# Nanobody Recognition of a Phage DNA Packaging Protein

Target, a phage DNA packaging protein from Eubacteriales: MAEISAELINSAKGWLRIGSRDEEIRQVVEACLMDLLIGGVVKVDPEDPLIQQALKLYLKSQFGYDSNAETFGQAYEHLKAALALCGDYNRR

Starting nanobody, numbered sequentially along the chain as shown: QVQLVESGGGLVQAGGSLRLSCAASESLSSINAIGWFRQAPGPEREFVATIITTSGRTYYRNSVKGRFTISRDNAKNTVYLQMNNMKPEDTAVYYCAAYILVSGGIYSLEIYWGQGTQVTVSS

The predicted pose of the binder on its target:
Amino acid sequence: MAEISAELINSAKGWLRIGSRDEEIRQVVEACLMDLLIGGVVKVDPEDPLIQQALKLYLKSQFGYDSNAETFGQAYEHLKAALALCGDYNRR
Amino acid sequence: QVQLVESGGGLVQAGGSLRLSCAASESLSSINAIGWFRQAPGPEREFVATIITTSGRTYYRNSVKGRFTISRDNAKNTVYLQMNNMKPEDTAVYYCAAYILVSGGIYSLEIYWGQGTQVTVSS
């Protein structure tokens, strides 16, 4: 089974402005990747700007550091649904 | 190559309970997630519940929240679905699936399915 790359975890830490809590962040990143892939976004490239945007939204919704956590979660679900309907993301 | 064996299906009256088991041929630590899906007569399987087996995080279909609980026993390589307050609309063949994350620069999943177990809820 593949590991979540250190580069992706470091990117996630940057998006959250957190310098620690690597394992906690890794688990949330894993959850996001699994949610995308199971949900029909079957080509998840960590260098893709829309995949990065989905990850950012998911992470901000889960870590709850500002009052907009629910809004981030809704935006994530909207973006995920759009990507799952897009041929560039729902086909291998 | 993960093999999955479901058990615990059967007939139950509405309001009753059942516990399904999904025994994996490999350690749960080598699997990223195990989920339960169900298929009633009709073309599609629907998501029921998932556990991220590396962290223990759980996710549920809205219609089963508060009634169904997914859990794991790492020592037995087994994931359970406890189904309480069952309703006729829960009638289906229940399948477990194992998900293994793979990467060649892009993340994707390998998915392994069990053979299914019938659950019937009578009114």

Every structure and every binding outcome described here was computed; none has been tested by experiment.

## L109M

The first substitution was in CDR3, where the binder's Leu109 lay against Met34 and Leu37 of the target. Replacing it with methionine improved predicted binding, and L109M was carried forward. Met109 kept its contact with Leu37 and exchanged Met34 for Ile38. A likely reason is that methionine's longer, flexible side chain stays hydrophobic while reaching a different part of this greasy surface.

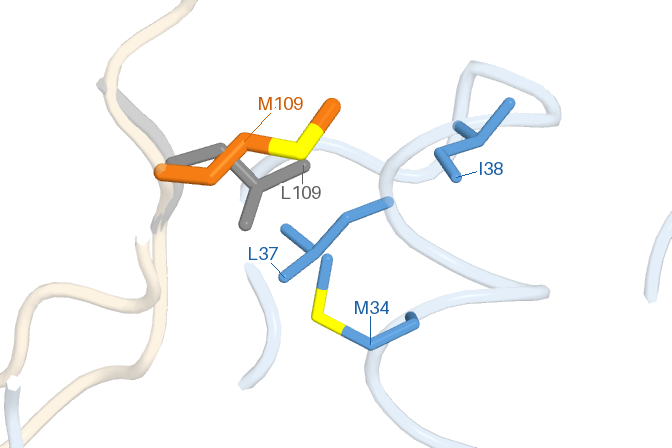
L109M, with the old side chain in gray, the new one in orange and target residues Met34, Leu37 and Ile38 in blue. Here and below, any dashes link polar atoms that lie close in one sampled model; some don't hold up in repeat predictions, and the text doesn't count them.

## V102Q/I106L

Both substitutions fell in CDR3. Val102 made only slight contact with the target's Ala2, while Ile106 sat against Lys43, Val44 and Asp45. The pair was predicted to diminish binding severely, so the working design stayed as it was. No reliable placement emerged for either new side chain. Leucine is as greasy as isoleucine but branches differently, so a poorer fit at 106 may have contributed, though the effects of the two changes cannot be separated.

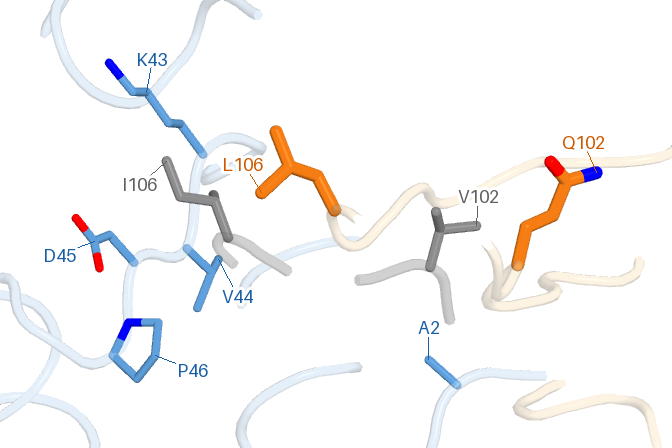
V102Q/I106L laid onto the earlier design's pose, near target residues Ala2, Lys43, Val44, Asp45 and Pro46.

## I52L/L101P

In CDR2, Ile52 rested on the target's Met34. In CDR3, Leu101 also touched Met34, and its backbone hydrogen-bonded with the backbone of Ala2. With both residues replaced, predicted binding was reduced, and neither change was kept. The whole pose shifted. Leu52 touched Glu30 as well as Met34, but Pro101 held no steady contact, and Asn32 lost its hydrogen bond to Glu30. New contacts from Phe47, Thr50 and Arg57 did not make up for this. Proline's rigid backbone, poorly suited to hydrogen bonding, probably cost the link to Ala2.

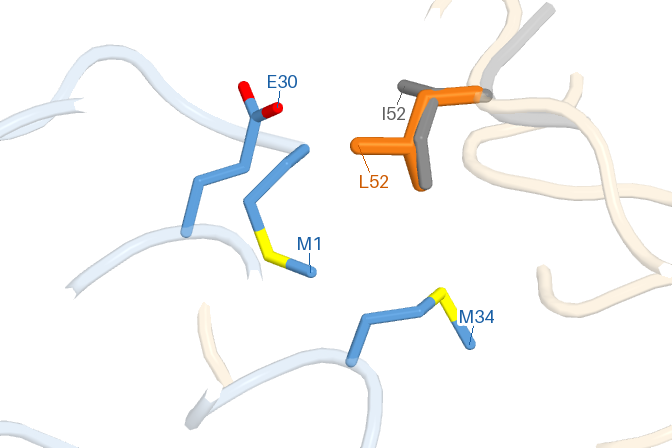
I52L, with the old binder laid onto the new pose, near target residues Met1, Glu30 and Met34.

## A33G/Y99W

Ala33, in CDR1, grazed the target's Met34; Tyr99, in CDR3, lay against Met34 and Ile38. This design paired glycine at 33 with tryptophan at 99. Predicted binding was strongly reduced, and the working design was retained. The model could not place either new residue with confidence. Tryptophan's extra bulk may have been hard to accommodate, but glycine's added flexibility could equally have played a part.

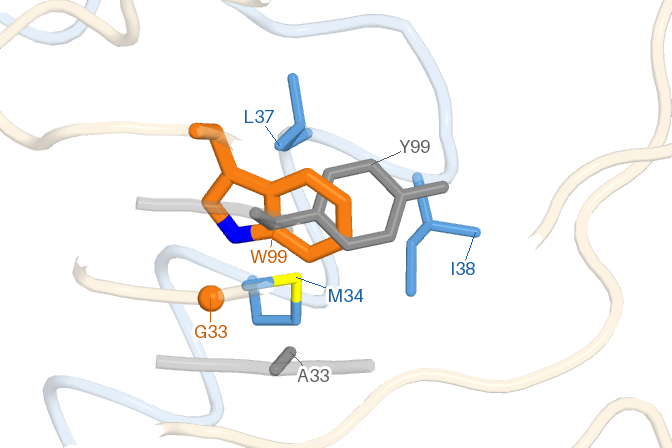
A33G/Y99W, near target residues Met34, Leu37 and Ile38.

## S103W/I106Q

Ser103 made slight contact with the target's Ala2, and Ile106 still covered Lys43, Val44 and Asp45. Here the CDR3 loop received a large aromatic residue at 103 and a polar one at 106. The combination was predicted to diminish binding greatly and was dropped, again without a dependable pose. Glutamine is a weak substitute for isoleucine's hydrophobic packing, which may explain part of the loss; the share due to Trp103 is unknown.

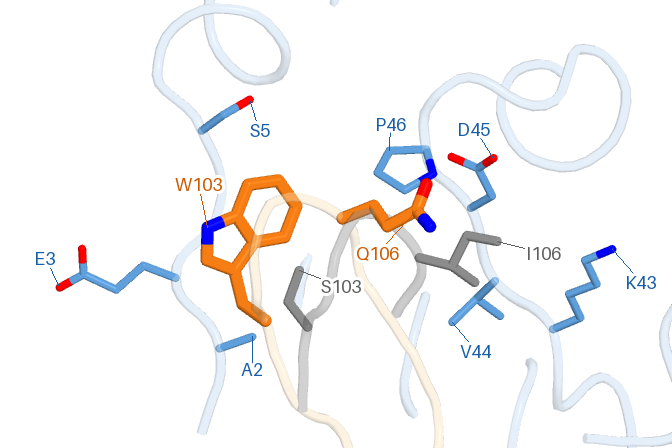
S103W/I106Q, near target residues Ala2, Glu3, Ser5, Lys43, Val44, Asp45 and Pro46.

## S55I/I100Y

Ser55, in CDR2, touched the target's Gln27, and Ile100, in CDR3, touched Met1. The substitutions made 55 hydrophobic and 100 aromatic. Together they were predicted to boost binding, and both were carried forward. Ile55 moved onto Ala31, while Tyr100 only brushed Met34. Ala33 gained contact with Met34, and Ile52 with Ala31 and Asp35. In exchange, Asn32 and Thr54 lost hydrogen bonds to Glu30, and Thr54 left Met1. The gain plausibly reflects more hydrophobic contact around Ala31, but the two changes were not tested apart.

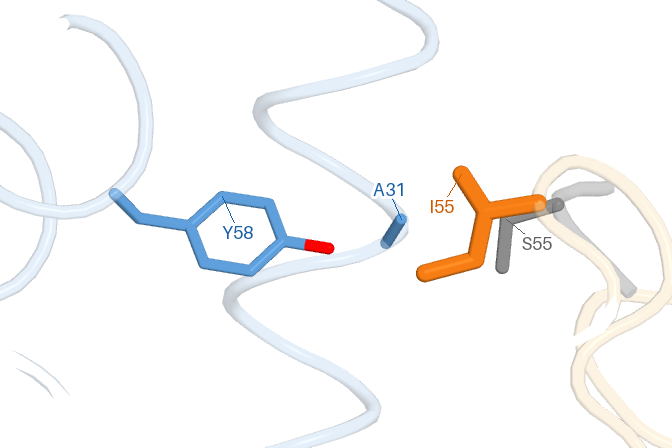
S55I, with the old binder laid onto the new pose, near target residues Ala31 and Tyr58.

## I111E

Ile111 lies towards the end of CDR3 and had no steady contact with the target. Glutamate at this position introduced a negative charge. Predicted binding was reduced, and Ile111 was kept. Glu111 made no steady contact either, so the contacts do not explain the result.

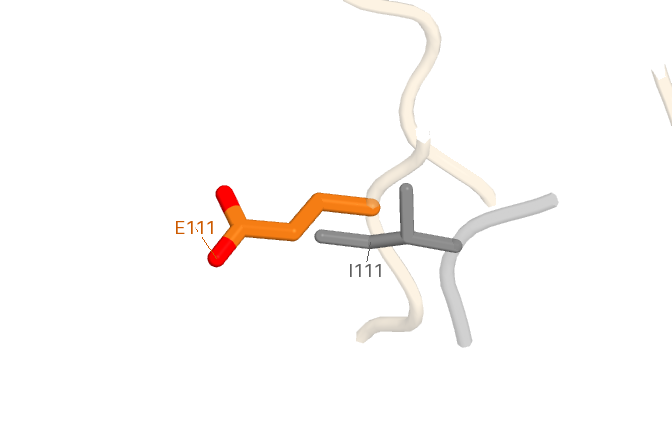
I111E, where no target residue lies close enough to be drawn.

## L101F/I106L

By now Leu101 touched the target's Ala2, Glu30, Leu33 and Met34 and kept its backbone hydrogen bond with Ala2. Ile106 lay on Val44 and Asp45. The design placed phenylalanine at 101 and leucine at 106. It was predicted to bind far less well, and the working design did not change. Neither new side chain could be placed reliably. Phenylalanine is larger and stiffer than leucine and may not fit among so many neighbors, though I106L may share the blame.

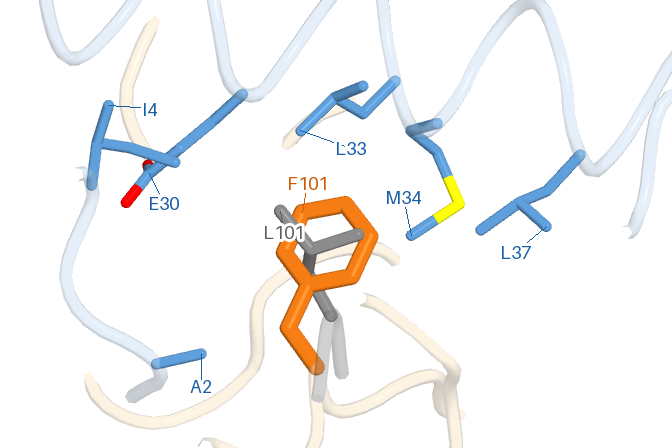
L101F, near target residues Ala2, Ile4, Glu30, Leu33, Met34 and Leu37.

## I52H/I55F

Ile52 now spanned the target's Ala31, Met34, Asp35 and Ile38, with Ile55 beside it on Ala31. Histidine and phenylalanine took their places. Predicted binding was reduced, and both isoleucines stayed. His52 kept only Met34 and Asp35, and Phe55 moved to Val28. Arg57 lost its salt bridge with Asp35, despite new contacts from Thr54, Tyr99 and Ser103. Histidine's greater polarity probably suits this mostly hydrophobic patch less well.

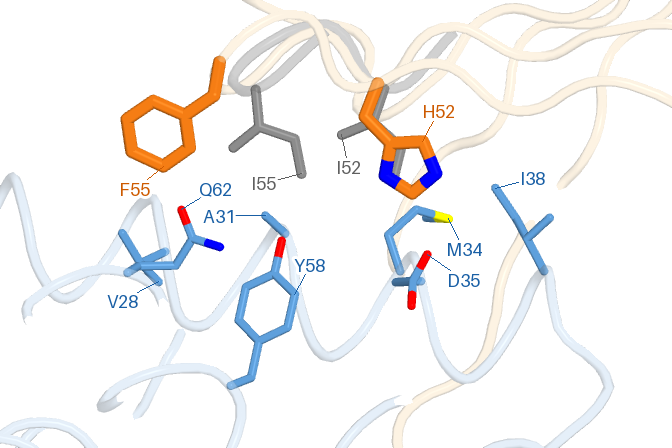
I52H/I55F, near target residues Val28, Ala31, Met34, Asp35, Ile38, Tyr58 and Gln62.

## I52V/L101R

The same Ile52 was shortened to valine, while Leu101, still set against Ala2, Glu30, Leu33 and Met34, became arginine. The pair was predicted to diminish binding sharply and was not adopted. No trustworthy pose resulted. Burying arginine's charge beside Leu33 and Met34 would be unfavorable, which may outweigh any attraction to Glu30; valine's smaller size may also have mattered.

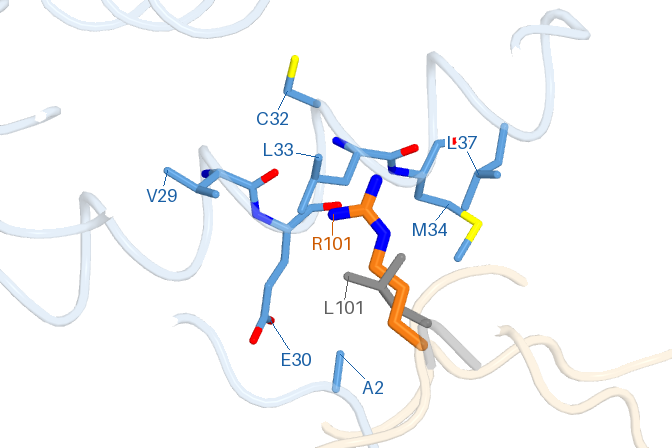
L101R laid onto the earlier design's pose, near target residues Ala2, Val29, Glu30, Cys32, Leu33, Met34 and Leu37.

## L101M/S108V

This design gave Leu101 a gentler replacement, methionine, and turned Ser108, which only grazed the target's Leu37, into valine. Even so, predicted binding was reduced, and the working design stood. Met101 preserved the backbone hydrogen bond with Ala2 and touched Leu33, Met34 and Leu37. Val108 added only a slight contact with Val42. Asn32 regained its hydrogen bond to Glu30, but Ala33, Tyr99 and Met109 all lost contact with Met34. That thinner hydrophobic cover is a plausible cause.

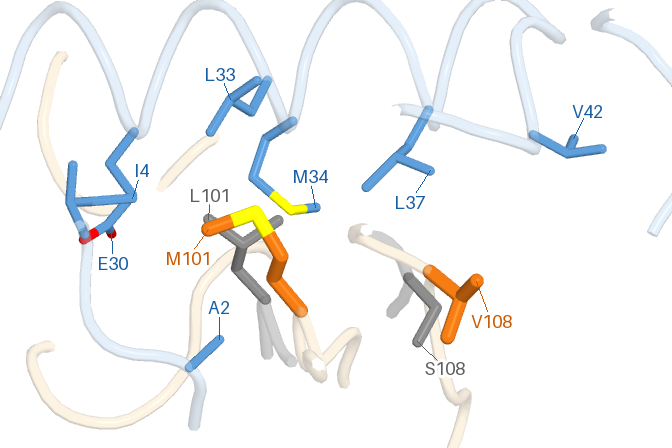
L101M/S108V, near target residues Ala2, Ile4, Glu30, Leu33, Met34, Leu37 and Val42.

## L28I

Leu28, in CDR1, had no steady contact with the target. Isoleucine, a residue of the same size and similar greasiness, replaced it. Predicted binding was essentially unchanged, and Leu28 was retained. Ile28 made no steady contact either, as expected for a mild change away from the interface.

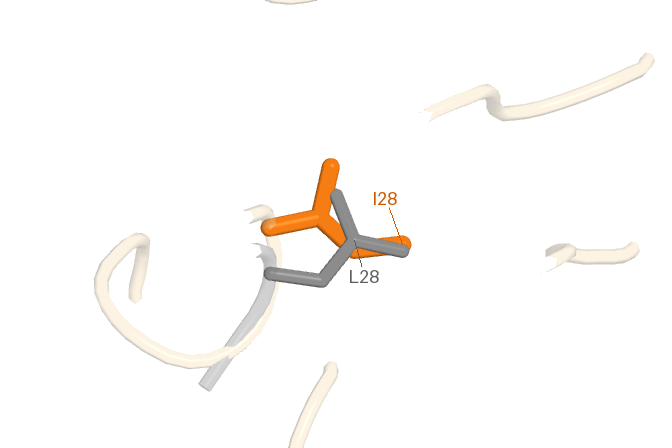
L28I, where no target residue lies close enough to be drawn.

## I52T/R57F

Ile52 still covered Ala31, Met34, Asp35 and Ile38 of the target. Arg57, also in CDR2, formed salt bridges with Asp35 and Glu77, although the target's like-charged Lys80 was near. Threonine and phenylalanine replaced them. Predicted binding was reduced, and neither change was kept. Thr52 only grazed Ala31, and Phe57 settled on Tyr58 and Gln62. Tyr59 also lost its hydrogen bond to Asp35. Removing a positive charge that faced two acidic residues is a likely contributor, alongside the lost packing at 52.

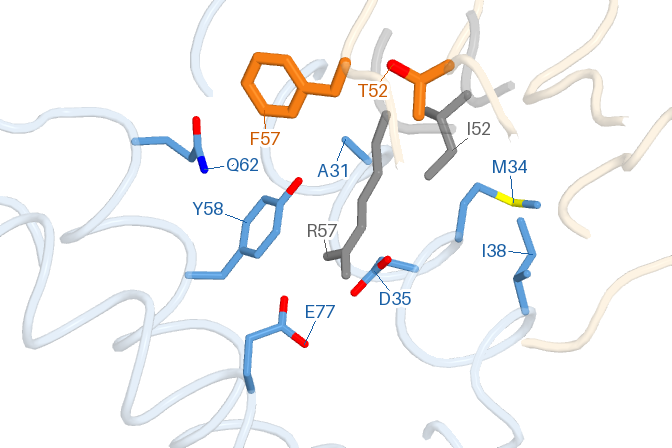
I52T/R57F, near target residues Ala31, Met34, Asp35, Ile38, Tyr58, Gln62 and Glu77.

## T53R/Y99M

Thr53, in CDR2, had no steady contact, while Tyr99 lay on the target's Met34. The substitutions brought arginine to 53 and methionine to 99. The pair was predicted to boost binding, and both changes entered the working design. Arg53 formed a salt bridge with Glu30 and touched Met1, despite the target's Arg26 nearby; Met99 moved to Ile38. Asn32 regained its hydrogen bond to Glu30, while Arg57 lost its salt bridge with Asp35. Opposite charges at 53 and Glu30 offer a natural explanation, but Met99 may have helped too.

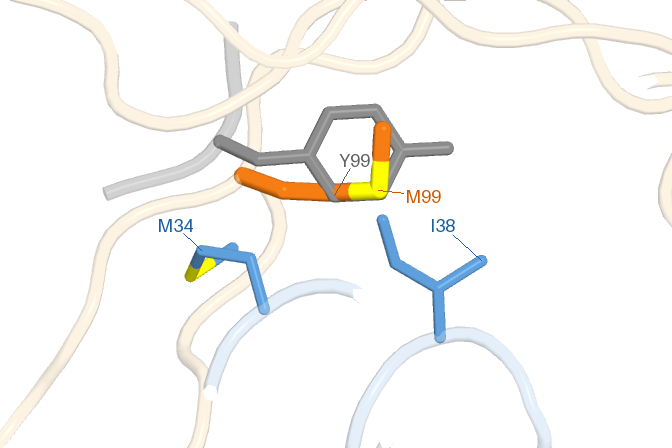
Y99M, near target residues Met34 and Ile38.

## T54A/Y59M

Thr54's side chain hydrogen-bonded to the backbone of the target's Gln27 and touched Gln27 and Glu30. Tyr59 lay on Asp35 and hydrogen-bonded to the target's Tyr58. Both CDR2 residues were exchanged for purely nonpolar or weakly polar ones, alanine and methionine. Predicted binding improved, and both were carried forward. Ala54 gave up the hydrogen bond but touched Ala31 as well as Gln27 and Glu30. Met59 reached Ile38 while keeping Asp35, and Ile52 regained Ile38. Added hydrophobic contact may have outweighed the lost hydrogen bonds, though neither change was isolated.

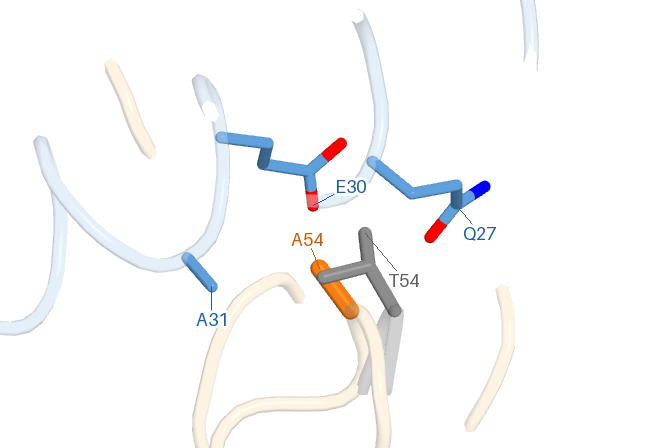
T54A, near target residues Gln27, Glu30 and Ala31.

## I52W/M109Q

Ile52 again spanned Ala31, Met34, Asp35 and Ile38 of the target, and Met109 covered Met34, Leu37 and Ile38. Tryptophan and glutamine were substituted. Predicted binding was strongly reduced, and the working design was left intact. Trp52 kept all of its predecessor's contacts and its side chain added a hydrogen bond to the backbone of Ala31. Gln109, however, kept only Leu37. A polar side chain on this hydrophobic surface probably contributed, but a cost from tryptophan's bulk cannot be excluded.

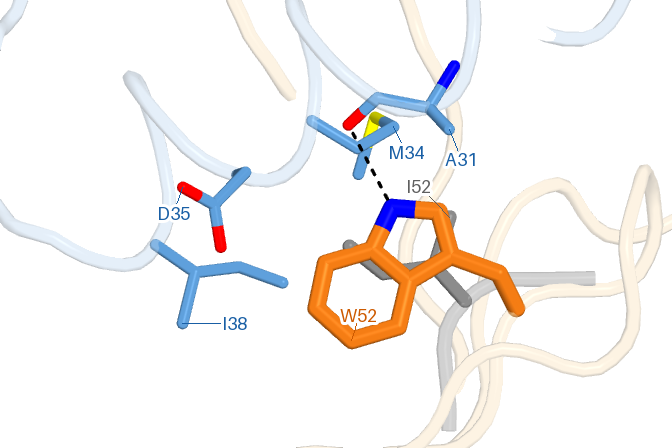
I52W, near target residues Ala31, Met34, Asp35 and Ile38.

## The resulting design

The best design overall was the one completed by T54A/Y59M. It also carries L109M, S55I/I100Y and T53R/Y99M, and its predicted binding is far better than that of the starting nanobody.

Final nanobody: QVQLVESGGGLVQAGGSLRLSCAASESLSSINAIGWFRQAPGPEREFVATIIRAIGRTMYRNSVKGRFTISRDNAKNTVYLQMNNMKPEDTAVYYCAAMYLVSGGIYSMEIYWGQGTQVTVSS

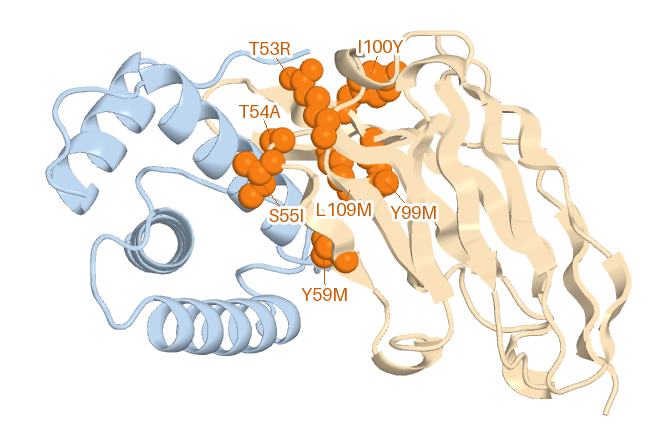
The whole final complex, with the target in pale blue, the binder in pale orange and the side chains that differ from the start as orange spheres.

## What this target wants from a binder

The predictions favor a hydrophobic core against the target's Ala31, Met34, Leu37 and Ile38. Methionine at 109 is the best-supported choice, since L109M improved predicted binding on its own. Isoleucine is favored at 52: leucine, histidine, valine, threonine and tryptophan all accompanied losses, though always with a second change. Methionine at 99 and 59, isoleucine at 55 and alanine at 54 came with gains, but only in pairs.

Around this core, charge should match charge. Arginine at 53 can meet Glu30, and arginine at 57 can meet Asp35 and Glu77. Asn32 adds a hydrogen bond to Glu30.

In CDR3, leucine at 101 combines hydrophobic contact with a backbone hydrogen bond to Ala2, and no replacement tried there, always in a pair, came with a gain. Isoleucine at 106 is likewise best left alone, on similarly paired evidence. Tyr107 was never varied, but it links to Ser5 and Val44 and covers Leu8, Leu33 and Pro46, so keeping it is prudent.

The predictions advise against polar side chains at 52 and 109, and against bulky aromatics at 52, 99 and 101, with the doubt that paired changes leave. Positions without contact also deserve care: L28I was neutral, yet I111E alone reduced predicted binding.